Engineer: What is the target, and where does the nanobody sit on it?

Analyst: It is a plasmid stabilization protein from Saganbacteria, or possibly one domain of it. The site spans an N-terminal strand and neighbouring helices, with both hydrophobic and charged side chains.

Engineer: Here is the target: MIYFFKPSFKRLFKKLQALKRDQVLEAIEALKIVLESKKSIEGLGLKLLSNNIWEIRSSLKDRIIFTFDDEIITFVLVGNHDEVKRYLKNL

And the starting nanobody, our initial template: QVQLQESGGGLVQAGGSLRLSCTASGRTNGNYDFGWFRQAPGKDREFVAAIGYALGRTDNAGSVKGRFTISRDNAKNTVYLQMNSLKPEDTAVYYCAAKDVLETISGREFSYWGQGTQVTVSS

This is the structural model for those sequences.
Amino acid sequence: MIYFFKPSFKRLFKKLQALKRDQVLEAIEALKIVLESKKSIEGLGLKLLSNNIWEIRSSLKDRIIFTFDDEIITFVLVGNHDEVKRYLKNL
Amino acid sequence: QVQLQESGGGLVQAGGSLRLSCTASGRTNGNYDFGWFRQAPGKDREFVAAIGYALGRTDNAGSVKGRFTISRDNAKNTVYLQMNSLKPEDTAVYYCAAKDVLETISGREFSYWGQGTQVTVSS
């Protein structure tokens, strides 16, 4: 697996409060466990949105959007439901 | 930037144990994954073990699975490699490595490296 972080993701991540940044990093590590091992992790909220666009949850309100193609994971966005919906609409 | 220094290497008999330490200094407030690699003379550097920043997920190379354990103590900025049931083929220079969790690299590529510590396992 190869993991990329788009500038858009890094920008949004840096704007998060410290607690939310920690939750995002925990969710990313949990995703890596799921993709690189046979273990499943409850509460991750892994969901296919369309084609190669996926979502996981970092908290009750916050989501991480990534693309998954072959063995390449690209993290694109992080934010709450309304923020993510707006970003995807403007994509 | 983070600087890494390994310690705890030495000579040990086959079947013995050693514990390597890696102390991080400099910019230590980053979010780092850590790893251990090794290189025997005339061979390529190989992955040994890695530990994740957030959840402490560990990954071990198949050749050391069940014998080596990576761990970390964030309060001491230290990463450990407990090596049990050592074999002569474990003889190598062992390197500590780090990467920022948001760095765009492959899952086993690391950006920051220590100088290495020699481990010699006698038969």
């Amino acid at each position: 697996m190869i993991y990329f972080f788009k500038p858009s993701f890094k920008r949004l991540f840096k704007k998060l409060q410290a607690l939310k940044r920690d939750q995002v990093l925990e969710a990313i590590e949990a995703l890596k466990i799921v993709l690189e091992s046979k273990k499943s992790i409850e509460g991750l909220g892994l969901k296919l949105l369309s084609n190669n666009i996926w979502e996981i949850r970092s908290s009750l309100k916050d989501r991480i959007i990534f693309t998954f193609d072959d063995e390449i994971i690209t993290f694109v966005l992080v934010g709450n439901h309304d923020e993510v919906k707006r970003y995807l609409k403007n994509l | 930037q983070v600087q890494l220094q390994e310690s705890g290497g030495g000579l040990v008999q086959a079947g013995g144990s050693l514990r390597l330490s890696c102390t991080a200094s400099g910019r230590t407030n980053g979010n780092y994954d850590f790893g251990w690699f090794r290189q025997a003379p005339g061979k390529d550097r190989e992955f040994v073990a890695a530990i994740g920043y957030a959840l402490g997920r560990t990954d071990n190379a198949g050749s050391v699975k069940g014998r080596f354990t990576i761990s970390r103590d964030n309060a001491k900025n230290t990463v450990y490699l407990q090596m049990n049931s050592l074999k002569p083929e474990d003889t190598a220079v062992y390197y500590c490595a780090a990467k920022d969790v948001l760095e765009t690299i492959s899952g086993r590529e690391f950006s920051y490296w220590g100088q290495g510590t020699q481990v010699t396992v006698s038969s």

Analyst: Numbering runs sequentially along each chain, without an antibody scheme. All structures and binding effects here are computed predictions, not measurements.

Engineer: What happens if the binder's Leu55, in CDR2, goes to Asn?

Analyst: The mutant is predicted to bind much more weakly. Leucine lies against the target's Glu26, Glu29 and Ala30, with a backbone hydrogen bond to Glu29. Asparagine yields no reliable pose, perhaps because a polar amide replaces that hydrophobic contact poorly.

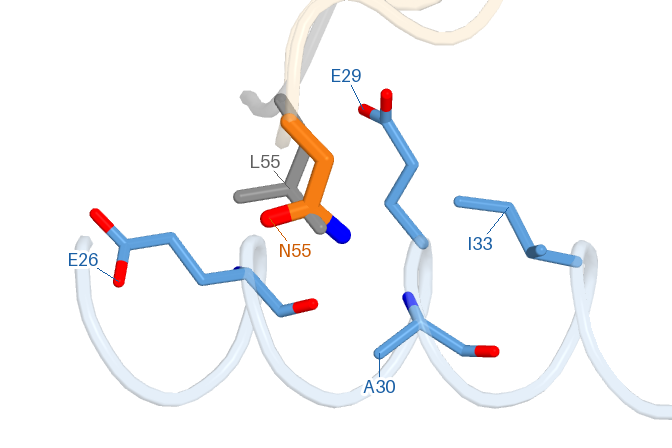
Leu55 to Asn, overlaid on the template's pose near Glu26, Glu29 and Ala30, with the old side chain gray, the new one orange and target residues blue. Only one of the repeated predictions is pictured each time, with dashes for its possible hydrogen bonds; some don't hold up in repeat predictions, and the text doesn't count them.

Engineer: And Leu102 to Ile, in CDR3?

Analyst: This is expected to be a far weaker binder. Leu102 nestles against the target's Phe5, Phe13 and Leu25, while the mutant's placement is uncertain. Isoleucine is just as hydrophobic, so its branching next to the backbone may be the trouble.

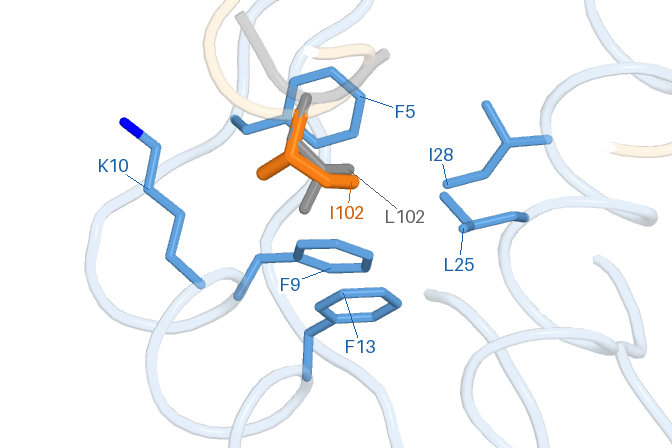
Leu102 to Ile beside the target's Phe5, Phe13 and Leu25.

Engineer: What about Leu55 to Met?

Analyst: It is predicted to bind more weakly, though the drop is smaller than with asparagine. Again no dependable pose emerges. Flexible methionine may preserve some hydrophobic character without matching leucine's fit on the helix.

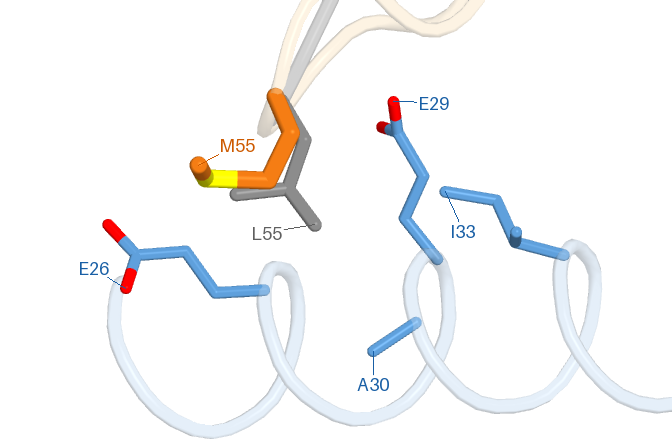
Leu55 to Met, overlaid on the template's pose near the target's Glu26, Glu29 and Ala30.

Engineer: How does Leu55 to Lys fare?

Analyst: A much weaker binder is expected. Lysine could in principle pair with the target's Glu26 or Glu29, but the model cannot place the mutant with confidence. Leucine's contact with those glutamates probably uses their carbon stems, so opposite charge is no substitute.

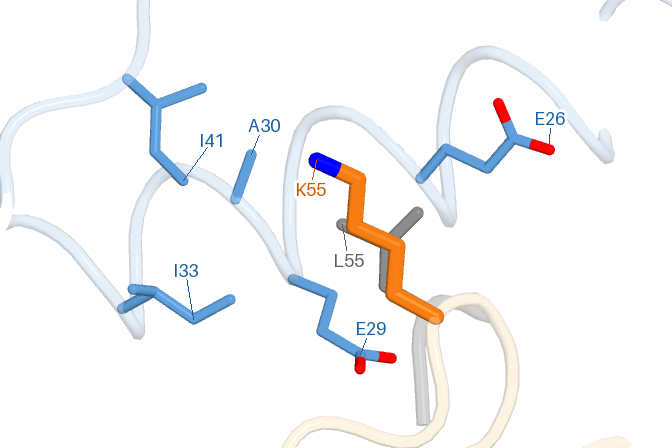
Leu55 to Lys, overlaid on the template's pose near the target's Glu26, Glu29 and Ile33.

Engineer: What does Ser106 to Tyr do in CDR3?

Analyst: The mutant is predicted to bind far more weakly. Serine only grazes the target's Met1, and tyrosine leaves the pose unresolved. So slight a contact does not explain the loss.

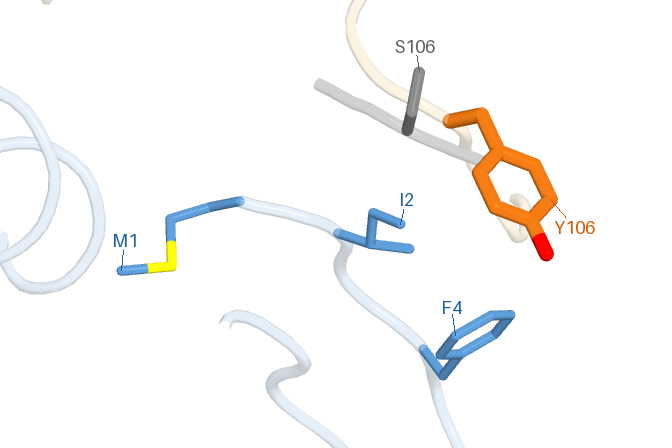
Ser106 to Tyr near the target's Met1, Ile2 and Phe4.

Engineer: And Gly52 to Ala, in CDR2?

Analyst: This one is expected to be a stronger binder, and it becomes the template. Glycine hardly reaches the target's Glu29, whereas alanine rests against it. The binder's Tyr53 gains a hydrogen bond to the target's Asp22, and its Arg57 gains a salt bridge to Glu29. An unfavourable close approach between the binder's Asp33 and Glu29 disappears, as do backbone hydrogen bonds from Tyr53 and Ala54 to Glu29. The added methyl seems to settle the loop into a better charge arrangement.

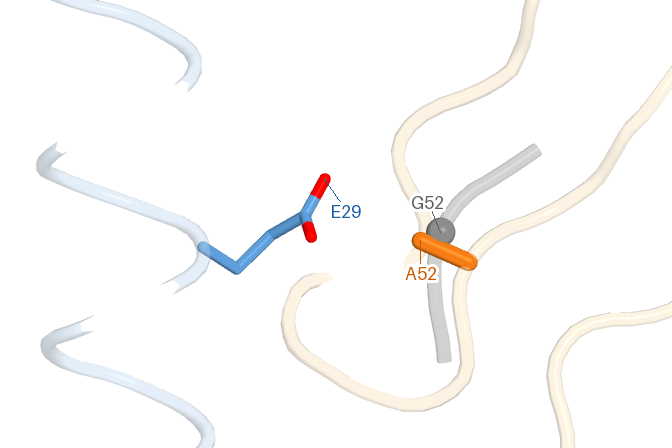
Gly52 to Ala beside the target's Glu29.

Engineer: On that template, what about Arg57 to Glu?

Analyst: It is predicted to bind much more weakly. Arg57 forms salt bridges with the target's Glu29 and Glu36 and leans on Ile33. The mutant has no trustworthy pose, plausibly because reversing the charge turns attraction into repulsion.

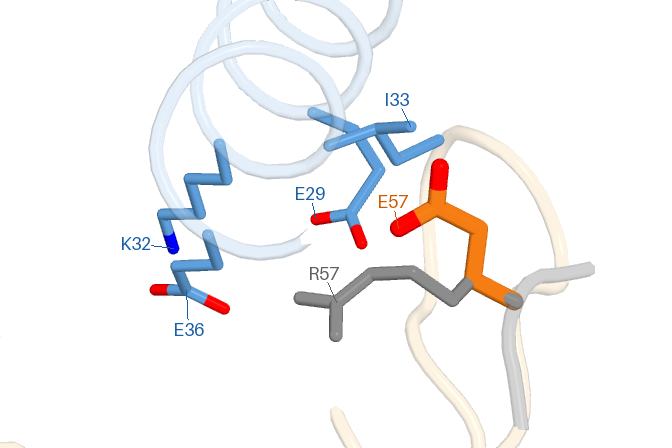
Arg57 to Glu, overlaid on the template's pose near the target's Glu29, Ile33 and Glu36.

Engineer: And Leu55 to Glu?

Analyst: Expect a far weaker binder, with no settled pose. This trades leucine's packing for an acid beside the target's Glu26 and Glu29. Since lysine also fares badly, lost packing probably matters beyond any repulsion.

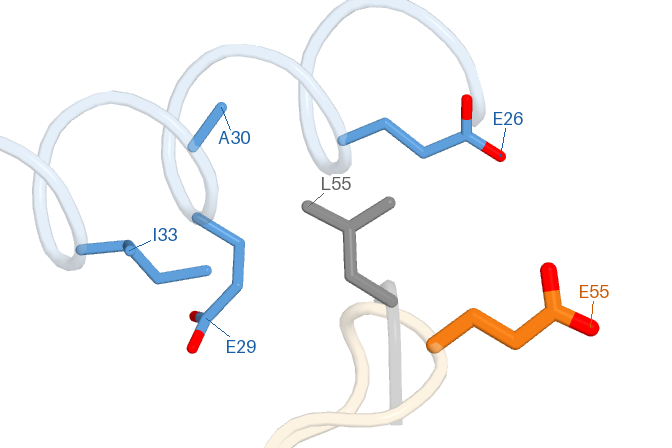
Leu55 to Glu, overlaid on the template's pose near the target's Glu26, Glu29 and Ala30.

Engineer: What if Asn31 to Phe, Ala54 to Asn and Thr104 to Lys come together?

Analyst: That mutant is predicted to bind more weakly, and in a different pose. Position 31, in CDR1, moves from the target's Leu25 to Phe13 and Lys14. Position 54 leaves Leu25, Glu26 and Glu29 for Ala18, Arg21 and Asp22, hydrogen bonding to Arg21 and the Ala18 backbone. Lys104 has no lasting contact where threonine lay against the target's Phe4. The new contacts apparently fail to repay the old, but no single change can be blamed.

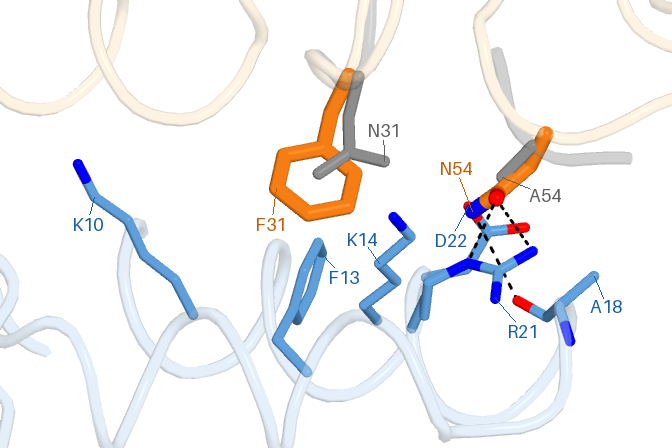
Ala54 to Asn and Asn31 to Phe, with the old binder overlaid on the new pose near the target's Phe13, Lys14, Ala18 and Arg21.

Engineer: How about Tyr53 to Phe, Leu55 to His and Leu102 to Ile?

Analyst: The combination is expected to be a much weaker binder, and its placement is unreliable. Phe53 lacks the hydroxyl for bonding to the target's Asp22, and both packing leucines are replaced. Ile102 alone was costly in the starting design, but each change's share here is unknown.

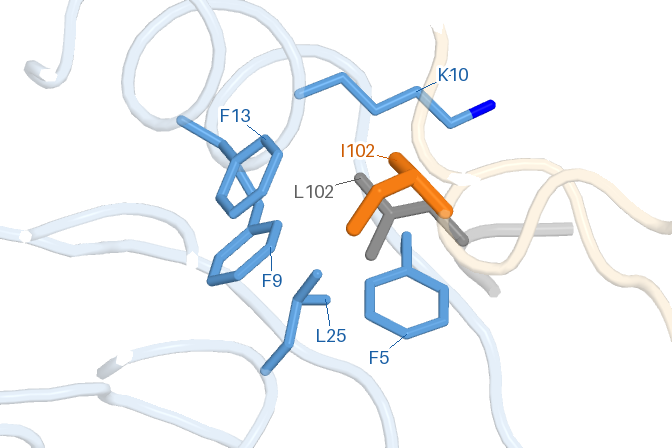
Leu102 to Ile near the target's Phe5, Phe9 and Phe13.

Engineer: What of Val101 to Tyr, in CDR3?

Analyst: It is predicted to bind more weakly. Valine sits against the target's Leu25, and tyrosine gives no convincing pose. The ring may be too large for that space.

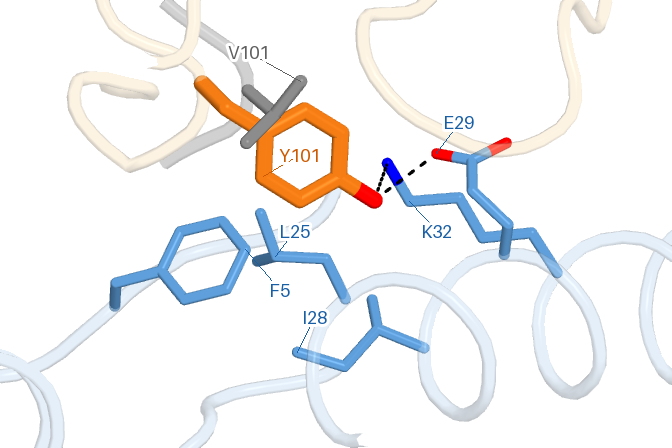
Val101 to Tyr near the target's Phe5, Leu25 and Glu29.

Engineer: And Asn31 to Tyr?

Analyst: The mutant is predicted to bind more tightly, and it is the new template. Asparagine packs only against the target's Leu25. Tyrosine keeps that contact, extends to Phe13 and Arg21, and hydrogen bonds to Arg21. A ring with a polar tip seems well suited to this partly hydrophobic, partly charged edge.

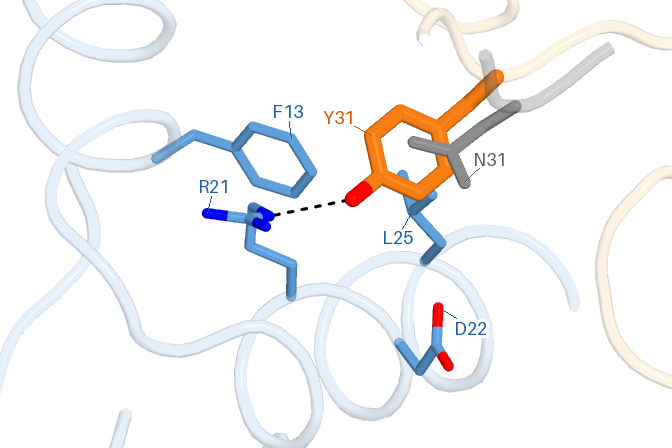
Asn31 to Tyr beside the target's Phe13, Arg21 and Leu25.

Engineer: What does Leu55 to Gly do?

Analyst: A far weaker binder is expected. Leucine's packing across the target's Glu26, Glu29 and Ala30 shrinks to a faint touch on Glu26, suggesting that the side chain itself helps hold CDR2 to the helix.

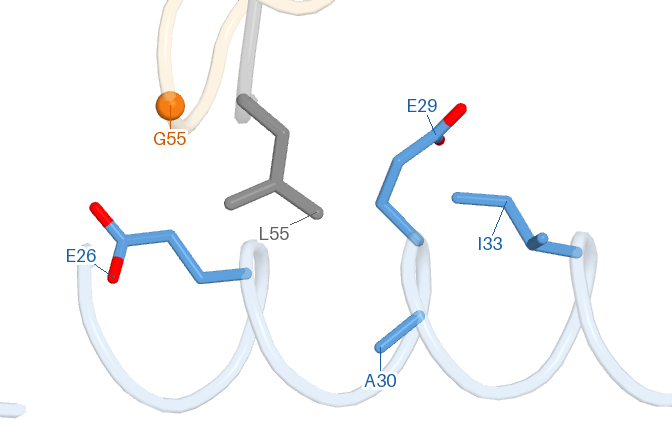
Leu55 to Gly near the target's Glu26, Glu29 and Ala30.

Engineer: What about Leu102 to Trp, Glu103 to Ile and Ile105 to Tyr?

Analyst: Together they are predicted to bind more weakly. In this template Leu102 contacts the target's Phe5 and Phe13, and tryptophan adds Phe9, Lys10 and Leu25. However, the binder's Val101 loses Leu25, position 103 loses its light touch on the target's Tyr3 and Phe5, and position 105 slips off Tyr3. Tryptophan might crowd its neighbour, though the other changes could equally be responsible.

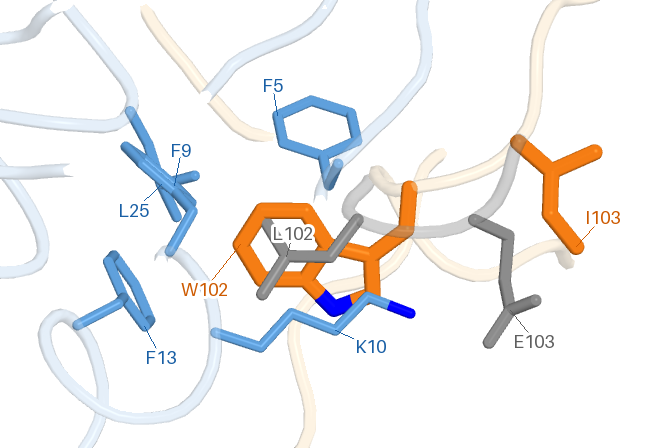
Leu102 to Trp and Glu103 to Ile near the target's Phe5, Phe9, Phe13 and Leu25.

Engineer: And Tyr53 to Asp, Leu55 to Arg and Leu102 to Ala?

Analyst: This is expected to be a much weaker binder, without a credible pose. It puts an acid where tyrosine bonded to the target's Asp22, replaces the leucine on the helix, and trims the side chain that met Phe5 and Phe13. Any of these could hurt.

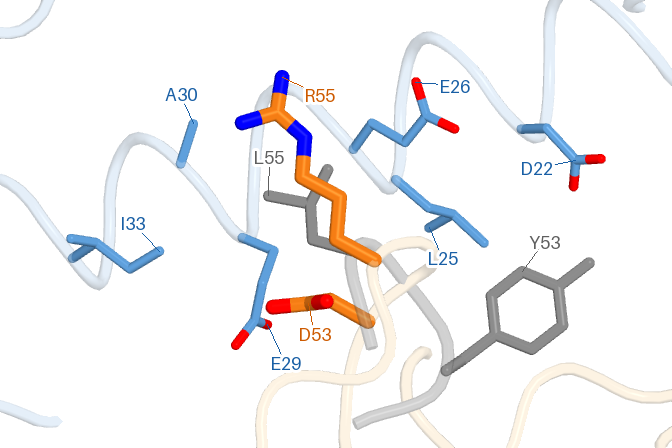
Leu55 to Arg and Tyr53 to Asp, overlaid on the template's pose near the target's Asp22, Leu25, Glu26 and Glu29.

Engineer: How does Ser106 to Arg fare?

Analyst: It is predicted to bind about as tightly as the template, which keeps serine. Serine has no steady contact here, while arginine reaches the target's Ile2 to no evident benefit. Size alone therefore seems unlikely to explain tyrosine's earlier result.

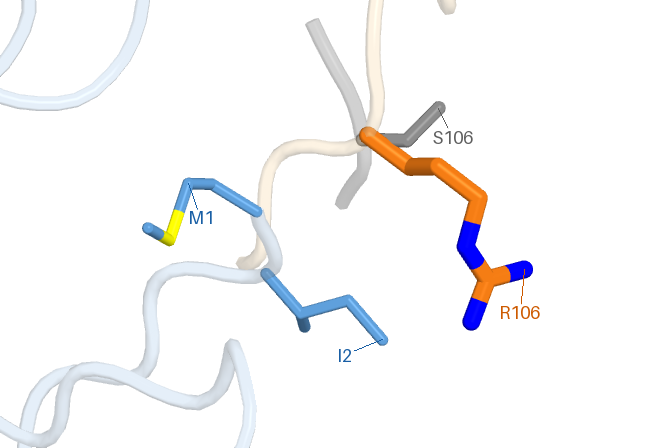
Ser106 to Arg near the target's Met1 and Ile2.

Engineer: And Leu55 to Val?

Analyst: The mutant is predicted to bind far more weakly. Valine merely brushes the target's Glu26, losing the packing on Glu29 and Ala30. It is hydrophobic, but probably too short to span that surface.

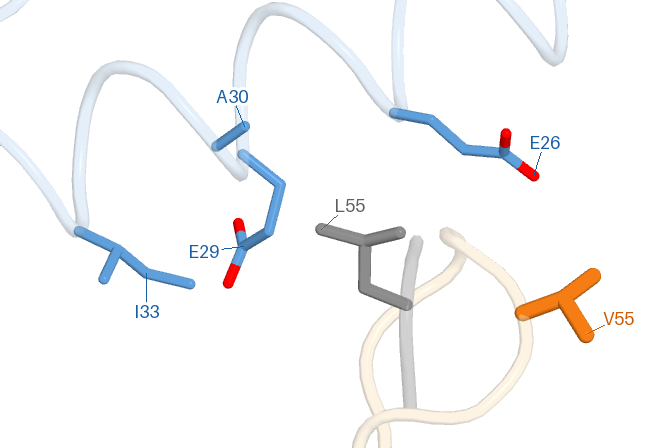
Leu55 to Val near the target's Glu26, Glu29 and Ala30.

Engineer: What about Leu102 to Phe, Ile105 to Leu and Gly107 to Pro?

Analyst: This mutant is expected to be a stronger binder, and all three changes enter the template. Phe102 keeps the target's Phe5 and Phe13 and adds Phe9, Lys10 and Leu25, without the loss of Val101's contact seen in the tryptophan mutant. The binder's Thr104 gains a hydrogen bond to the target's Tyr3 backbone. Position 105 gives up its light touch on Tyr3, and position 107 still makes no steady contact, though proline might stiffen the loop. Aromatic packing is a plausible cause, but no mutant isolates it.

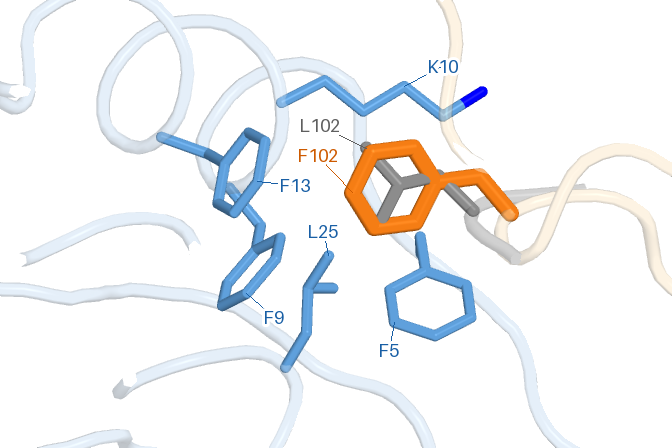
Leu102 to Phe among the target's Phe5, Phe9, Lys10, Phe13 and Leu25.

Engineer: Which design is best overall?

Analyst: That one, carrying Asn31 to Tyr, Gly52 to Ala, Leu102 to Phe, Ile105 to Leu and Gly107 to Pro. It is predicted to bind much more tightly than the start, with moderate confidence in its interface.

Its sequence is: QVQLQESGGGLVQAGGSLRLSCTASGRTNGYYDFGWFRQAPGKDREFVAAIAYALGRTDNAGSVKGRFTISRDNAKNTVYLQMNSLKPEDTAVYYCAAKDVFETLSPREFSYWGQGTQVTVSS

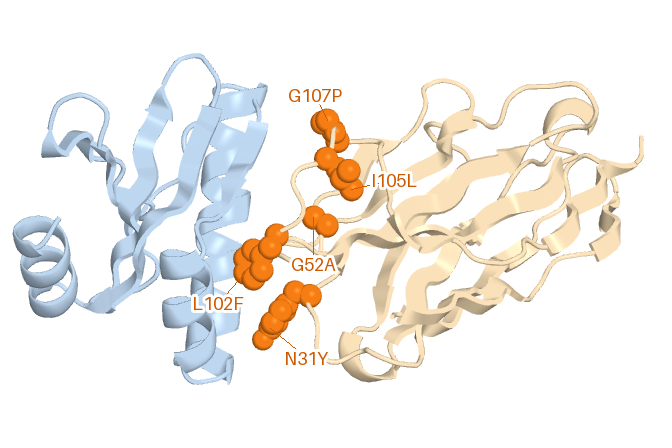
The whole final complex, with the target pale blue, the binder pale orange and side chains that differ from the start as orange spheres.

Engineer: So what does this target want from a binder?

Analyst: The predictions favor covering the hydrophobic patch around the target's Phe5, Phe13 and Leu25 with Tyr31, a compact Val101 and Phe102, although that phenylalanine appears only alongside other changes. The binder's Thr104 adds contact with the target's strand at Tyr3 and Phe4.

Along the target's acidic helix, they favor alanine over glycine at binder position 52, Tyr53 bonding to Asp22, a small Ala54 against the helix, and Arg57 pairing with Glu29 and Glu36. Position 55 wants leucine: shorter, polar and charged replacements all fare badly, and even methionine falls short.

They argue against an acid at 57, isoleucine at 102, and tyrosine at 101 or 106. An added contact alone is no promise of tighter predicted binding; the existing packing and charge pairs are worth protecting.